# A minibinder against a KTSC domain-containing protein

The starting design is a 73-residue minibinder, a short strand followed by two helices, modelled against a KTSC domain-containing protein from Cyanobacteriota.

Target sequence: MQFNKLDLSNILAISHNDDYLAIAIDRGDRLDIIEIPAPKAAYEGLVQLNEIAASDSPELAASIDFYQLPGVQAEIPMLPVHSTMANSIGYDPDRHLLQIEFKNGSVYEYEGVDEETWEDLLSTNSPGGFYNREIKGNYRSRRLD

Starting binder: MPRIRRIRLKTEEEAQAFVSEIVDMLEDFIERKFGGDPRLARRLYRILRAFNRALRESIREVYRRLEEEEREQ

Predicted structure:
């Protein structure tokens, strides 16, 4: 387990592994390492908050894009679909992100999907075929669930 | 040499209380370090409140899912 050192009060370090956020806290008389289940986005948000706080710069703080912080961005609206492969699909045109919830319950996010491709997915008679031809393996992706 | 205590929080209630503690520590830190720059402090408080809301909602969902998985086993 690797820790990222922080300079945020008594919060000395954080780590994220296997869906757990670990936070090292200086209690004065002991060091507590507290683990909670949390998404990787929570870890990334604390790292970003630490970078802003360490800078002391109003210009850097003003330049922060709230969309990059966890919980500031709206969830991508997911549309139910009738497909043999997916329960729902969604798209964020500002970030060019496509999300697909598959029948087995897994959720994947695909980067760099333009709006034209999303509109083609919405209009196709065969979403599963479209996914296999146009999406699968053609975009950087990550599992969200 | 300080004692090290490793604790994995088992319930949502414990996790939510811990998040409250973390948020309080960060609010105090922002006030101490940036209280003299009200514009920067307000932006950091806004970021922290959004992070707090999102983290608590994520924790509720994860613990709910874990409880359902334990019942199904």
């Amino acid at each position: 387990m690797q820790f990222n050192k922080l300079d945020l009060s008594n919060i000395l370090a954080i780590s994220h592994n296997d869906d757990y956020l670990a936070i090292a806290i200086d209690r004065g008389d002991r060091l507590d390492i507290i683990e909670i289940p949390a998404p990787k986005a929570a870890y990334e948000g604390l790292v970003q908050l630490n970078e802003i706080a360490a800078s002391d710069s109003p210009e850097l703080a003003a330049s922060i894009d709230f969309y990059q912080l966890p919980g500031v961005q709206a969830e991508i609206p997911m549309l139910p679909v009738h497909s043999t492969m997916a329960n729902s699909i969604g798209y964020d045109p500002d970030r060019h992100l496509l999300q697909i919830e598959f029948k087995n319950g897994s959720v994947y996010e695909y980067e760099g999907v333009d709006e034209e491709t999303w509109e083609d997915l919405l209009s196709t008679n065969s979403p599963g075929g479209f996914y296999n031809r146009e999406i699968k393996g053609n975009y950087r992706s990550r599992r969200l669930d | 040499m300080p004692r090290i205590r490793r604790i994995r929080l088992k319930t949502e209630e414990e996790a939510q209380a811990f998040v409250s503690e973390i948020v309080d520590m960060l609010e105090d830190f922002i006030e101490r370090k940036f209280g003299g720059d009200p514009r920067l402090a307000r932006r950091l408080y806004r970021i922290l409140r959004a992070f707090n809301r999102a983290l608590r909602e994520s924790i509720r969902e994860v613990y709910r899912r874990l409880e359902e998985e334990e019942r199904e086993q």

The binder's strand and flanking loops pair with target L31, I33 and E35 through backbone hydrogen bonds. Helix 1 lays F18, I22, L26 and F29 across a hydrophobic surface that includes target L8, I11, I23 and I25. Helix 2 runs past target I52, L46 and A42 to target P37. Nothing here is measured: structures and outcomes alike are computed.

Each step is compared with the current lead, the best design so far. Residues belong to the binder unless marked as the target's.

## The strand pairing and the helices beside it

In terms of predicted binding, R53F is neither a gain nor a loss relative to the starting design. Neither arginine nor phenylalanine holds a lasting contact with the target from this helix 2 position, which may be why the swap matters little. The start remains the current lead.

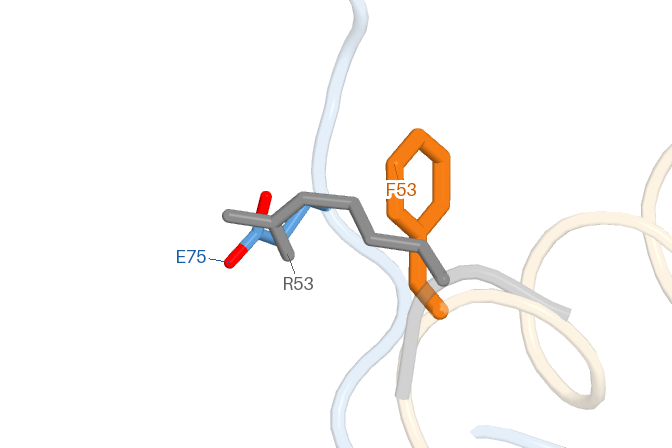
R53F near target E75, with the old side chain in gray, the new one in orange and the target residue in blue. The close-ups each come from a single predicted structure, whose polar contacts are dashed; some don't hold up in repeat predictions, and the text doesn't count them.

The paired I7M and F29H substitutions are neutral with respect to predicted affinity and are not kept. On the strand, methionine preserves the backbone pairing and the contact with target I34. In helix 1, histidine rests against target L8 and S9 as phenylalanine does, adding hydrogen bonds to the backbone of target D7 and S9.

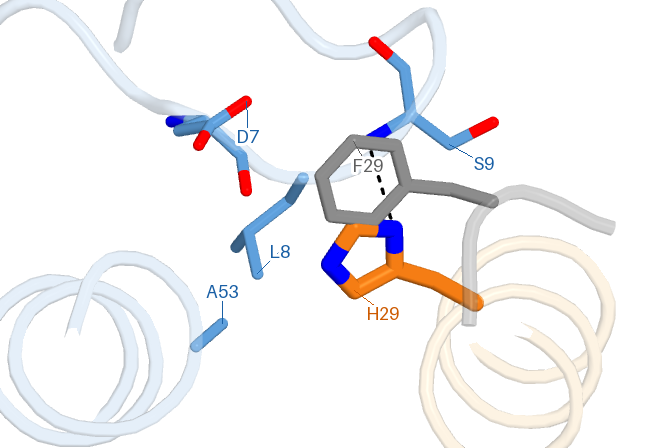
F29H with target D7, L8, S9 and A53.

The L55K form of the binder is expected to grip the target less tightly. L55, in helix 2, only grazes target A38 and A42, whereas lysine presses against the latter. The likely cost is placing a long, charged side chain in nonpolar surroundings.

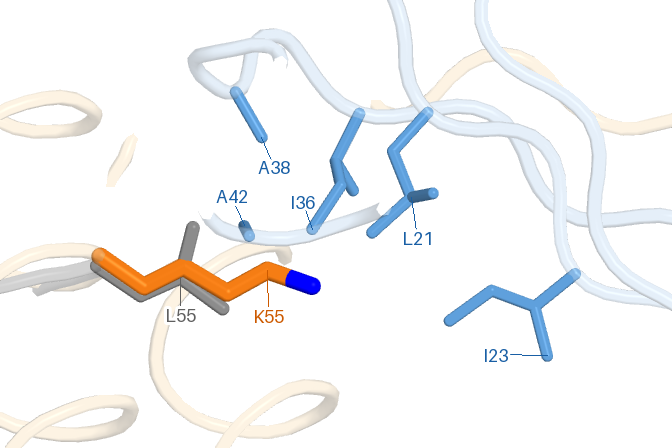
L55K among target L21, I23, I36, A38 and A42.

Next comes R5Q with L9N, which hurts modelled binding. Glutamine gives up R5's salt bridge to target D32 and its contact with target R30. Just past the strand, asparagine loses L9's hydrophobic contacts with target I34 and I36. Both positions keep their backbone hydrogen bonds, suggesting that the cost lies with one or both side chains.

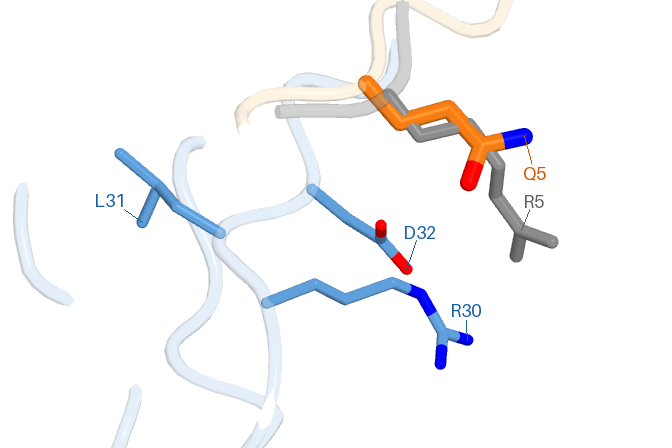
R5Q beside target R30, L31 and D32.

Applied to the current lead, R5E with E21Q disfavors predicted binding. Position 5 again loses its side-chain contacts with target R30 and D32, and now puts a negative charge near that aspartate. In helix 1, E21's salt bridge to target R27 fades to a glancing contact. Either change could be responsible.

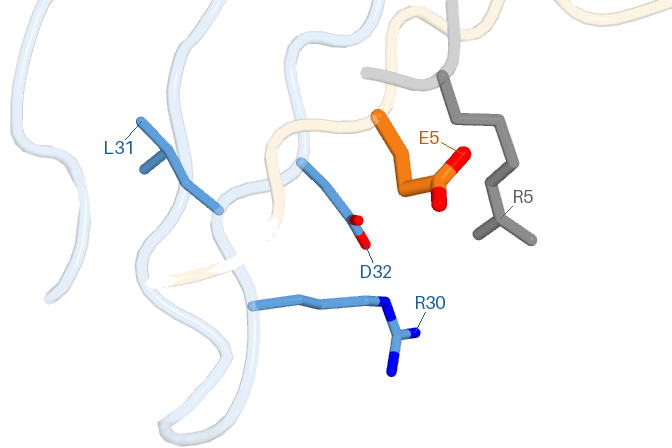
R5E beside target R30, L31 and D32.

The computed effect of R8H with L55F on binding is unfavorable. Histidine trades R8's salt bridge to target E35 for a hydrogen bond and leaves target Y20. Phenylalanine reaches target L21, I36 and A42, but F18 loses target I36, and I22 loses target I23 and I25. The ring may crowd helix 1 away, though its effect cannot be separated from that of R8H.

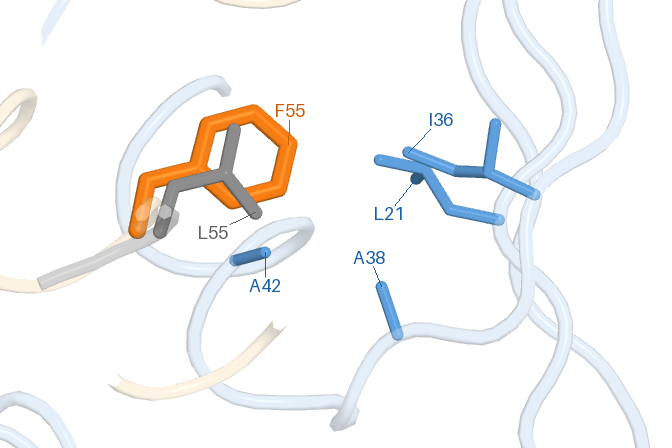
L55F among target L21, I36, A38 and A42.

For predicted binding, L9I is neither an advance nor a setback. Isoleucine keeps leucine's contacts with target I34 and I36 and the backbone bond to target E35, although R6 loses its salt bridge to that glutamate. Either hydrophobic shape seems to fit, and leucine stays.

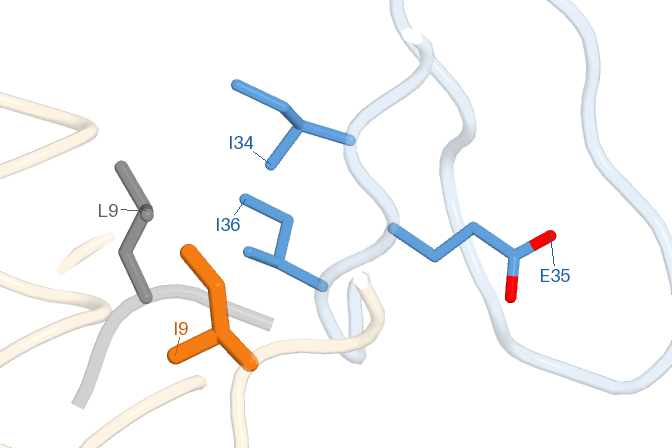
L9I against target I34, E35 and I36.

The L66F substitution is neutral for modelled affinity and is set aside. This position, late in helix 2, has no persistent target contact with either side chain. Elsewhere, A54 picks up target P70 while L40 lets go of target A61.

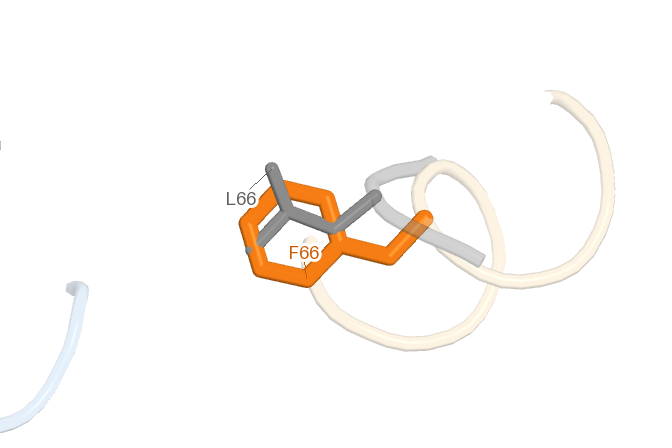
L66F, with no target residue close enough to be drawn.

The R5Y form is predicted to grip the target about as tightly as the current lead, which is still the starting design. Tyrosine keeps the backbone pairing and lies against target R30. It forfeits the salt bridge to target D32 but also removes a positive charge next to target R30, and these effects may cancel.

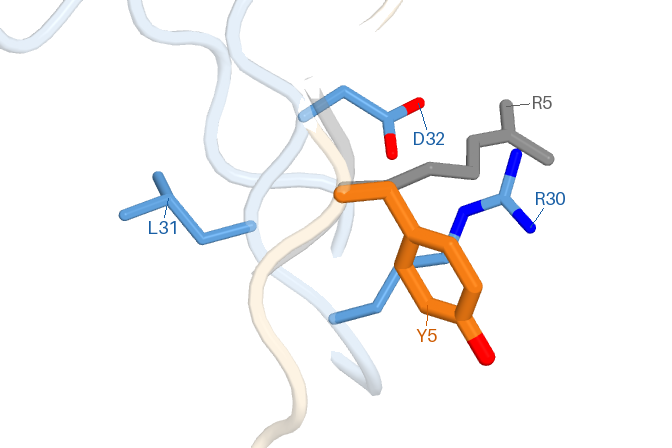
R5Y beside target R30, L31 and D32.

## The helical face

Consider L48V with R53F, both in helix 2. The pair helps predicted binding and is carried forward in the current lead. Local contacts do not explain why: valine, like leucine, only brushes target L49, and position 53 still has no stable partner. Elsewhere, I7, L26 and F34 gain contacts with target D32, L46 and P58 respectively, while R6 and I7 lose their bonds to target E35. Since R53F alone is neutral, the benefit probably comes from L48V or from the combination.

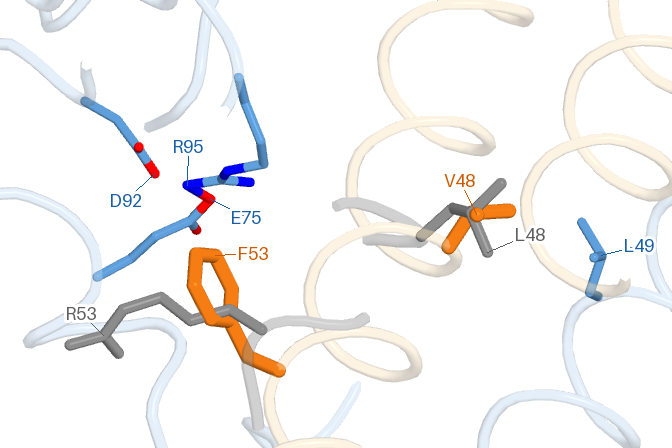
R53F and L48V with target L49, E75, D92 and R95.

Applied to this lead, F53L with A54G disfavors computed binding. Position 53 stays free of the target, while glycine removes A54's contact with target P39. Glycine also tends to destabilize helices, making it the likelier cause, but the step does not isolate it.

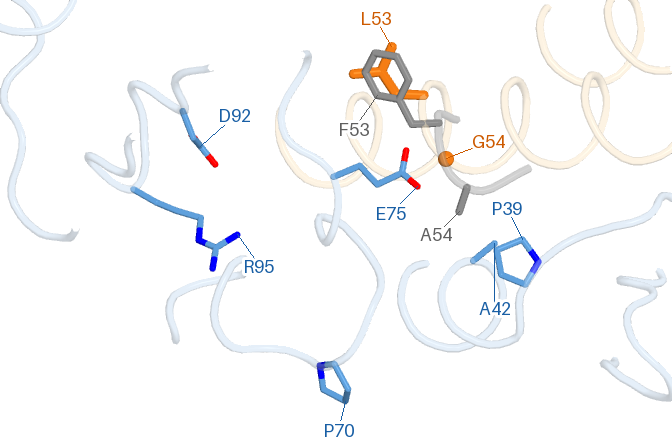
F53L and A54G with target P39, A42, P70, E75, D92 and R95.

For A50F with N52G, the predicted effect on binding is unfavorable. Phenylalanine keeps alanine's contact with target V72 but exchanges target L69 for the charged target residues D92 and R95. Position 52 has no regular partner before or after. The ring's more polar setting or a glycine-loosened helix could account for the result.

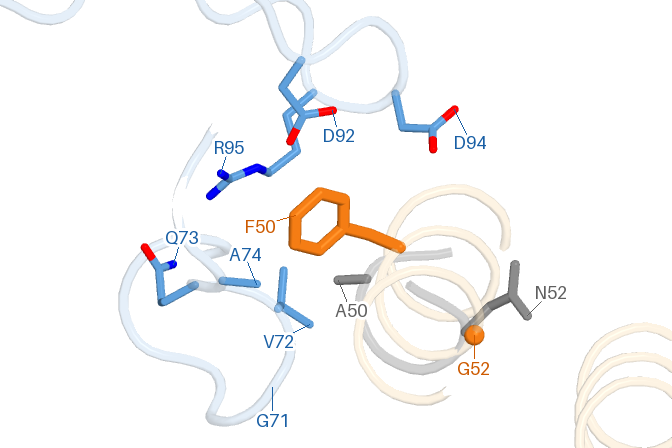
A50F and N52G with target G71 to A74, D92, D94 and R95.

In terms of modelled binding, F29R falls behind the current lead. F29 sits against target L8, S9 and A53, all of which arginine only skims. The pose shifts, with I22 losing target I25 and L26 losing target I11. Since histidine is tolerated here alongside I7M, the site appears to suit a flat ring better than a flexible, charged chain.

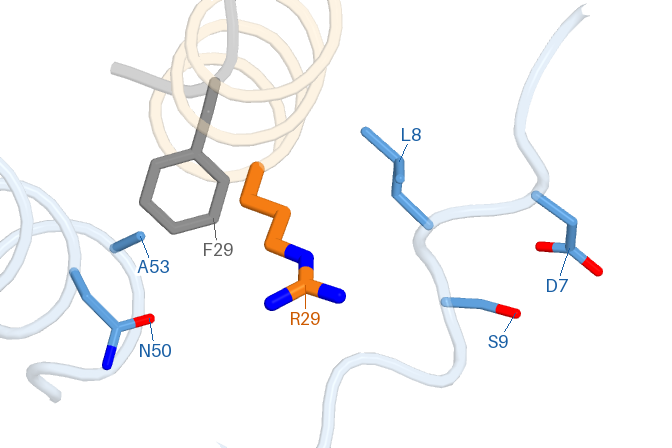
F29R with target D7, L8, S9, N50 and A53.

The L40S and S58V substitutions together reduce expected affinity. Early in helix 2, serine hardly reaches target P58, on which leucine rests, and F34 loses that proline too. Further along, valine keeps S58's contact with target P37 and adds target P39. The loss of hydrophobic cover plausibly outweighs this addition, although neither change is tested alone.

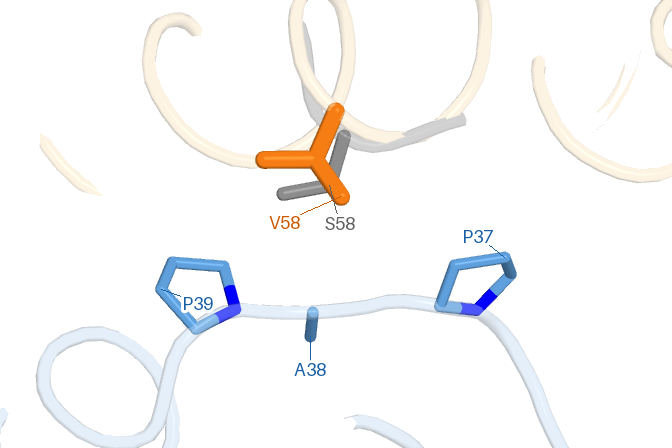
S58V against target P37, A38 and P39.

The binder carrying R42Q and L44I is predicted to hold the target less tightly. Position 42 makes no sustained contact in either form. L44 spans target L49 and I52, whereas isoleucine keeps only the latter. Branching close to the backbone may fit this helical site less well, but the lost charge at position 42 could also matter.

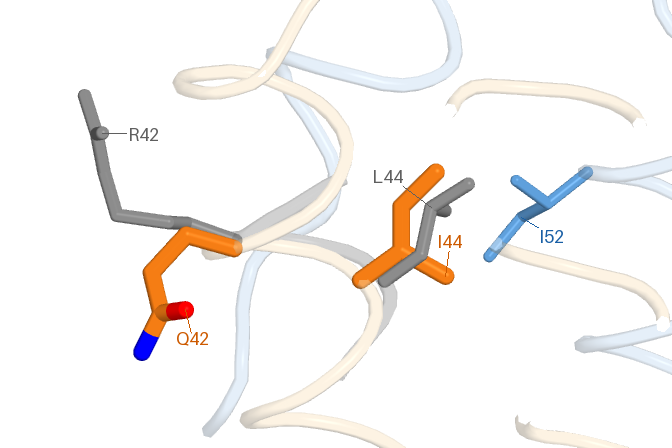
L44I and R42Q with target I52.

## The middle of helix 2 and the strand edge

Now take L55A. It helps modelled binding and joins the current lead. In the preceding lead, leucine leans on target I36 and A38, while alanine makes only faint contact with target I36 to A38. I59 now reaches target I36, and L26 moves from target L46 to target L49. A small side chain may let the helix settle better, which would also fit the poorer results with lysine and, alongside R8H, phenylalanine.

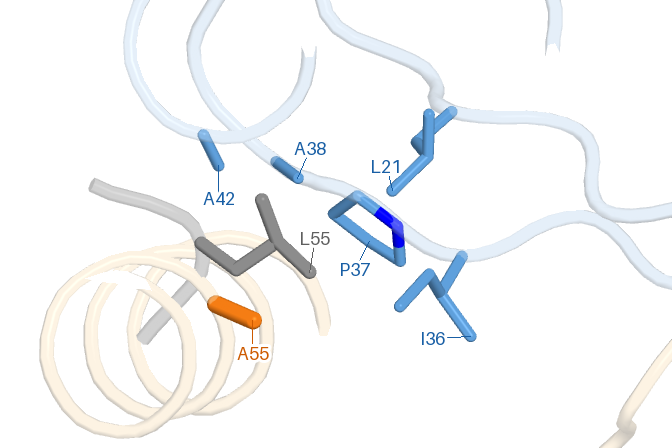
L55A among target L21, I36, P37, A38 and A42.

Applied to the current lead, the reversal F53R is computed to be binding-neutral, so F53 stays. Phenylalanine has only a marginal contact with target E75, and arginine with target V72. This supports the inference that L48V matters more than R53F in their joint step.

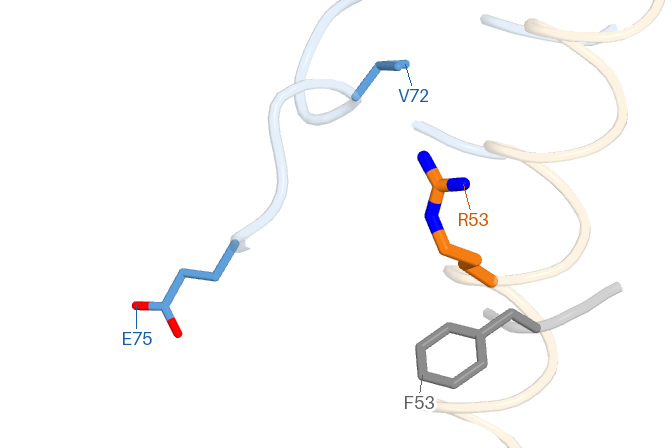
F53R near target V72 and E75.

R6M has essentially no predicted effect on binding and is not kept. Methionine lies along target I33 just as arginine does. R6 has no salt bridge to target E35 in this lead, so its nonpolar stem is probably the part in use, and methionine can stand in for that.

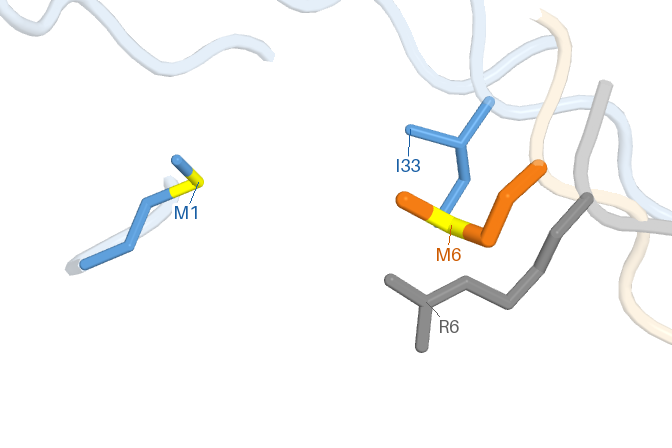
R6M with target M1 and I33.

## The interface as a whole

The best design overall carries L48V, R53F and L55A. It ranks far above the start in predicted binding, and its interface is modelled with confidence.

Final binder: MPRIRRIRLKTEEEAQAFVSEIVDMLEDFIERKFGGDPRLARRLYRIVRAFNFAARESIREVYRRLEEEEREQ

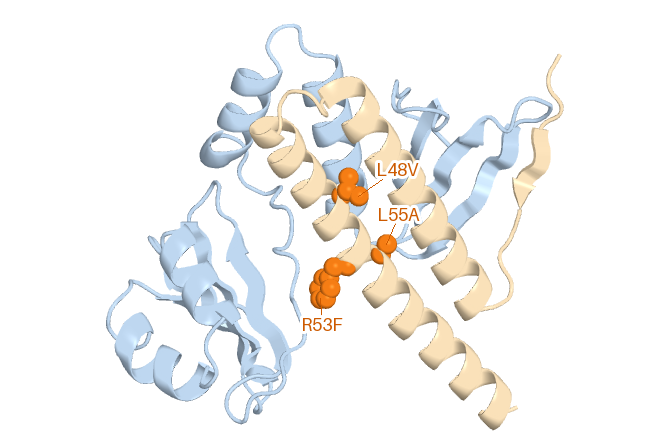
The final complex, with the target in pale blue, the binder in pale orange and the side chains that differ from the start as orange spheres.

The predictions favor a binder that pairs its backbone with target L31 and I33 and covers the nearby nonpolar surface with I4, I7 and L9. Position 5 accepts arginine or tyrosine, both of which reach target R30, and position 6 accepts arginine or methionine. Helix 1 carries the hydrophobic row F18, I22, M25 and L26, with a ring favored at position 29 and an acid at position 21 opposite target R27.

On helix 2, the favored design has leucines at positions 40 and 44, the aromatic F51 against target L21, A42 and L46, and I59, V62 and Y63 around target P37. R43 and R46 form salt bridges with the acidic patch at target D92 and D94. The middle of the helix does best with small nonpolar residues: valine at 48 and alanine at 50, 54 and 55, with position 55 the best supported. Positions 53 and 66 appear permissive.

The predictions argue most directly against long, positively charged side chains at positions 29 and 55. On the weaker evidence of paired changes, they also discourage glycine within helix 2, bulky rings at positions 50 and 55, isoleucine at 44, and small polar replacements for L9 or L40.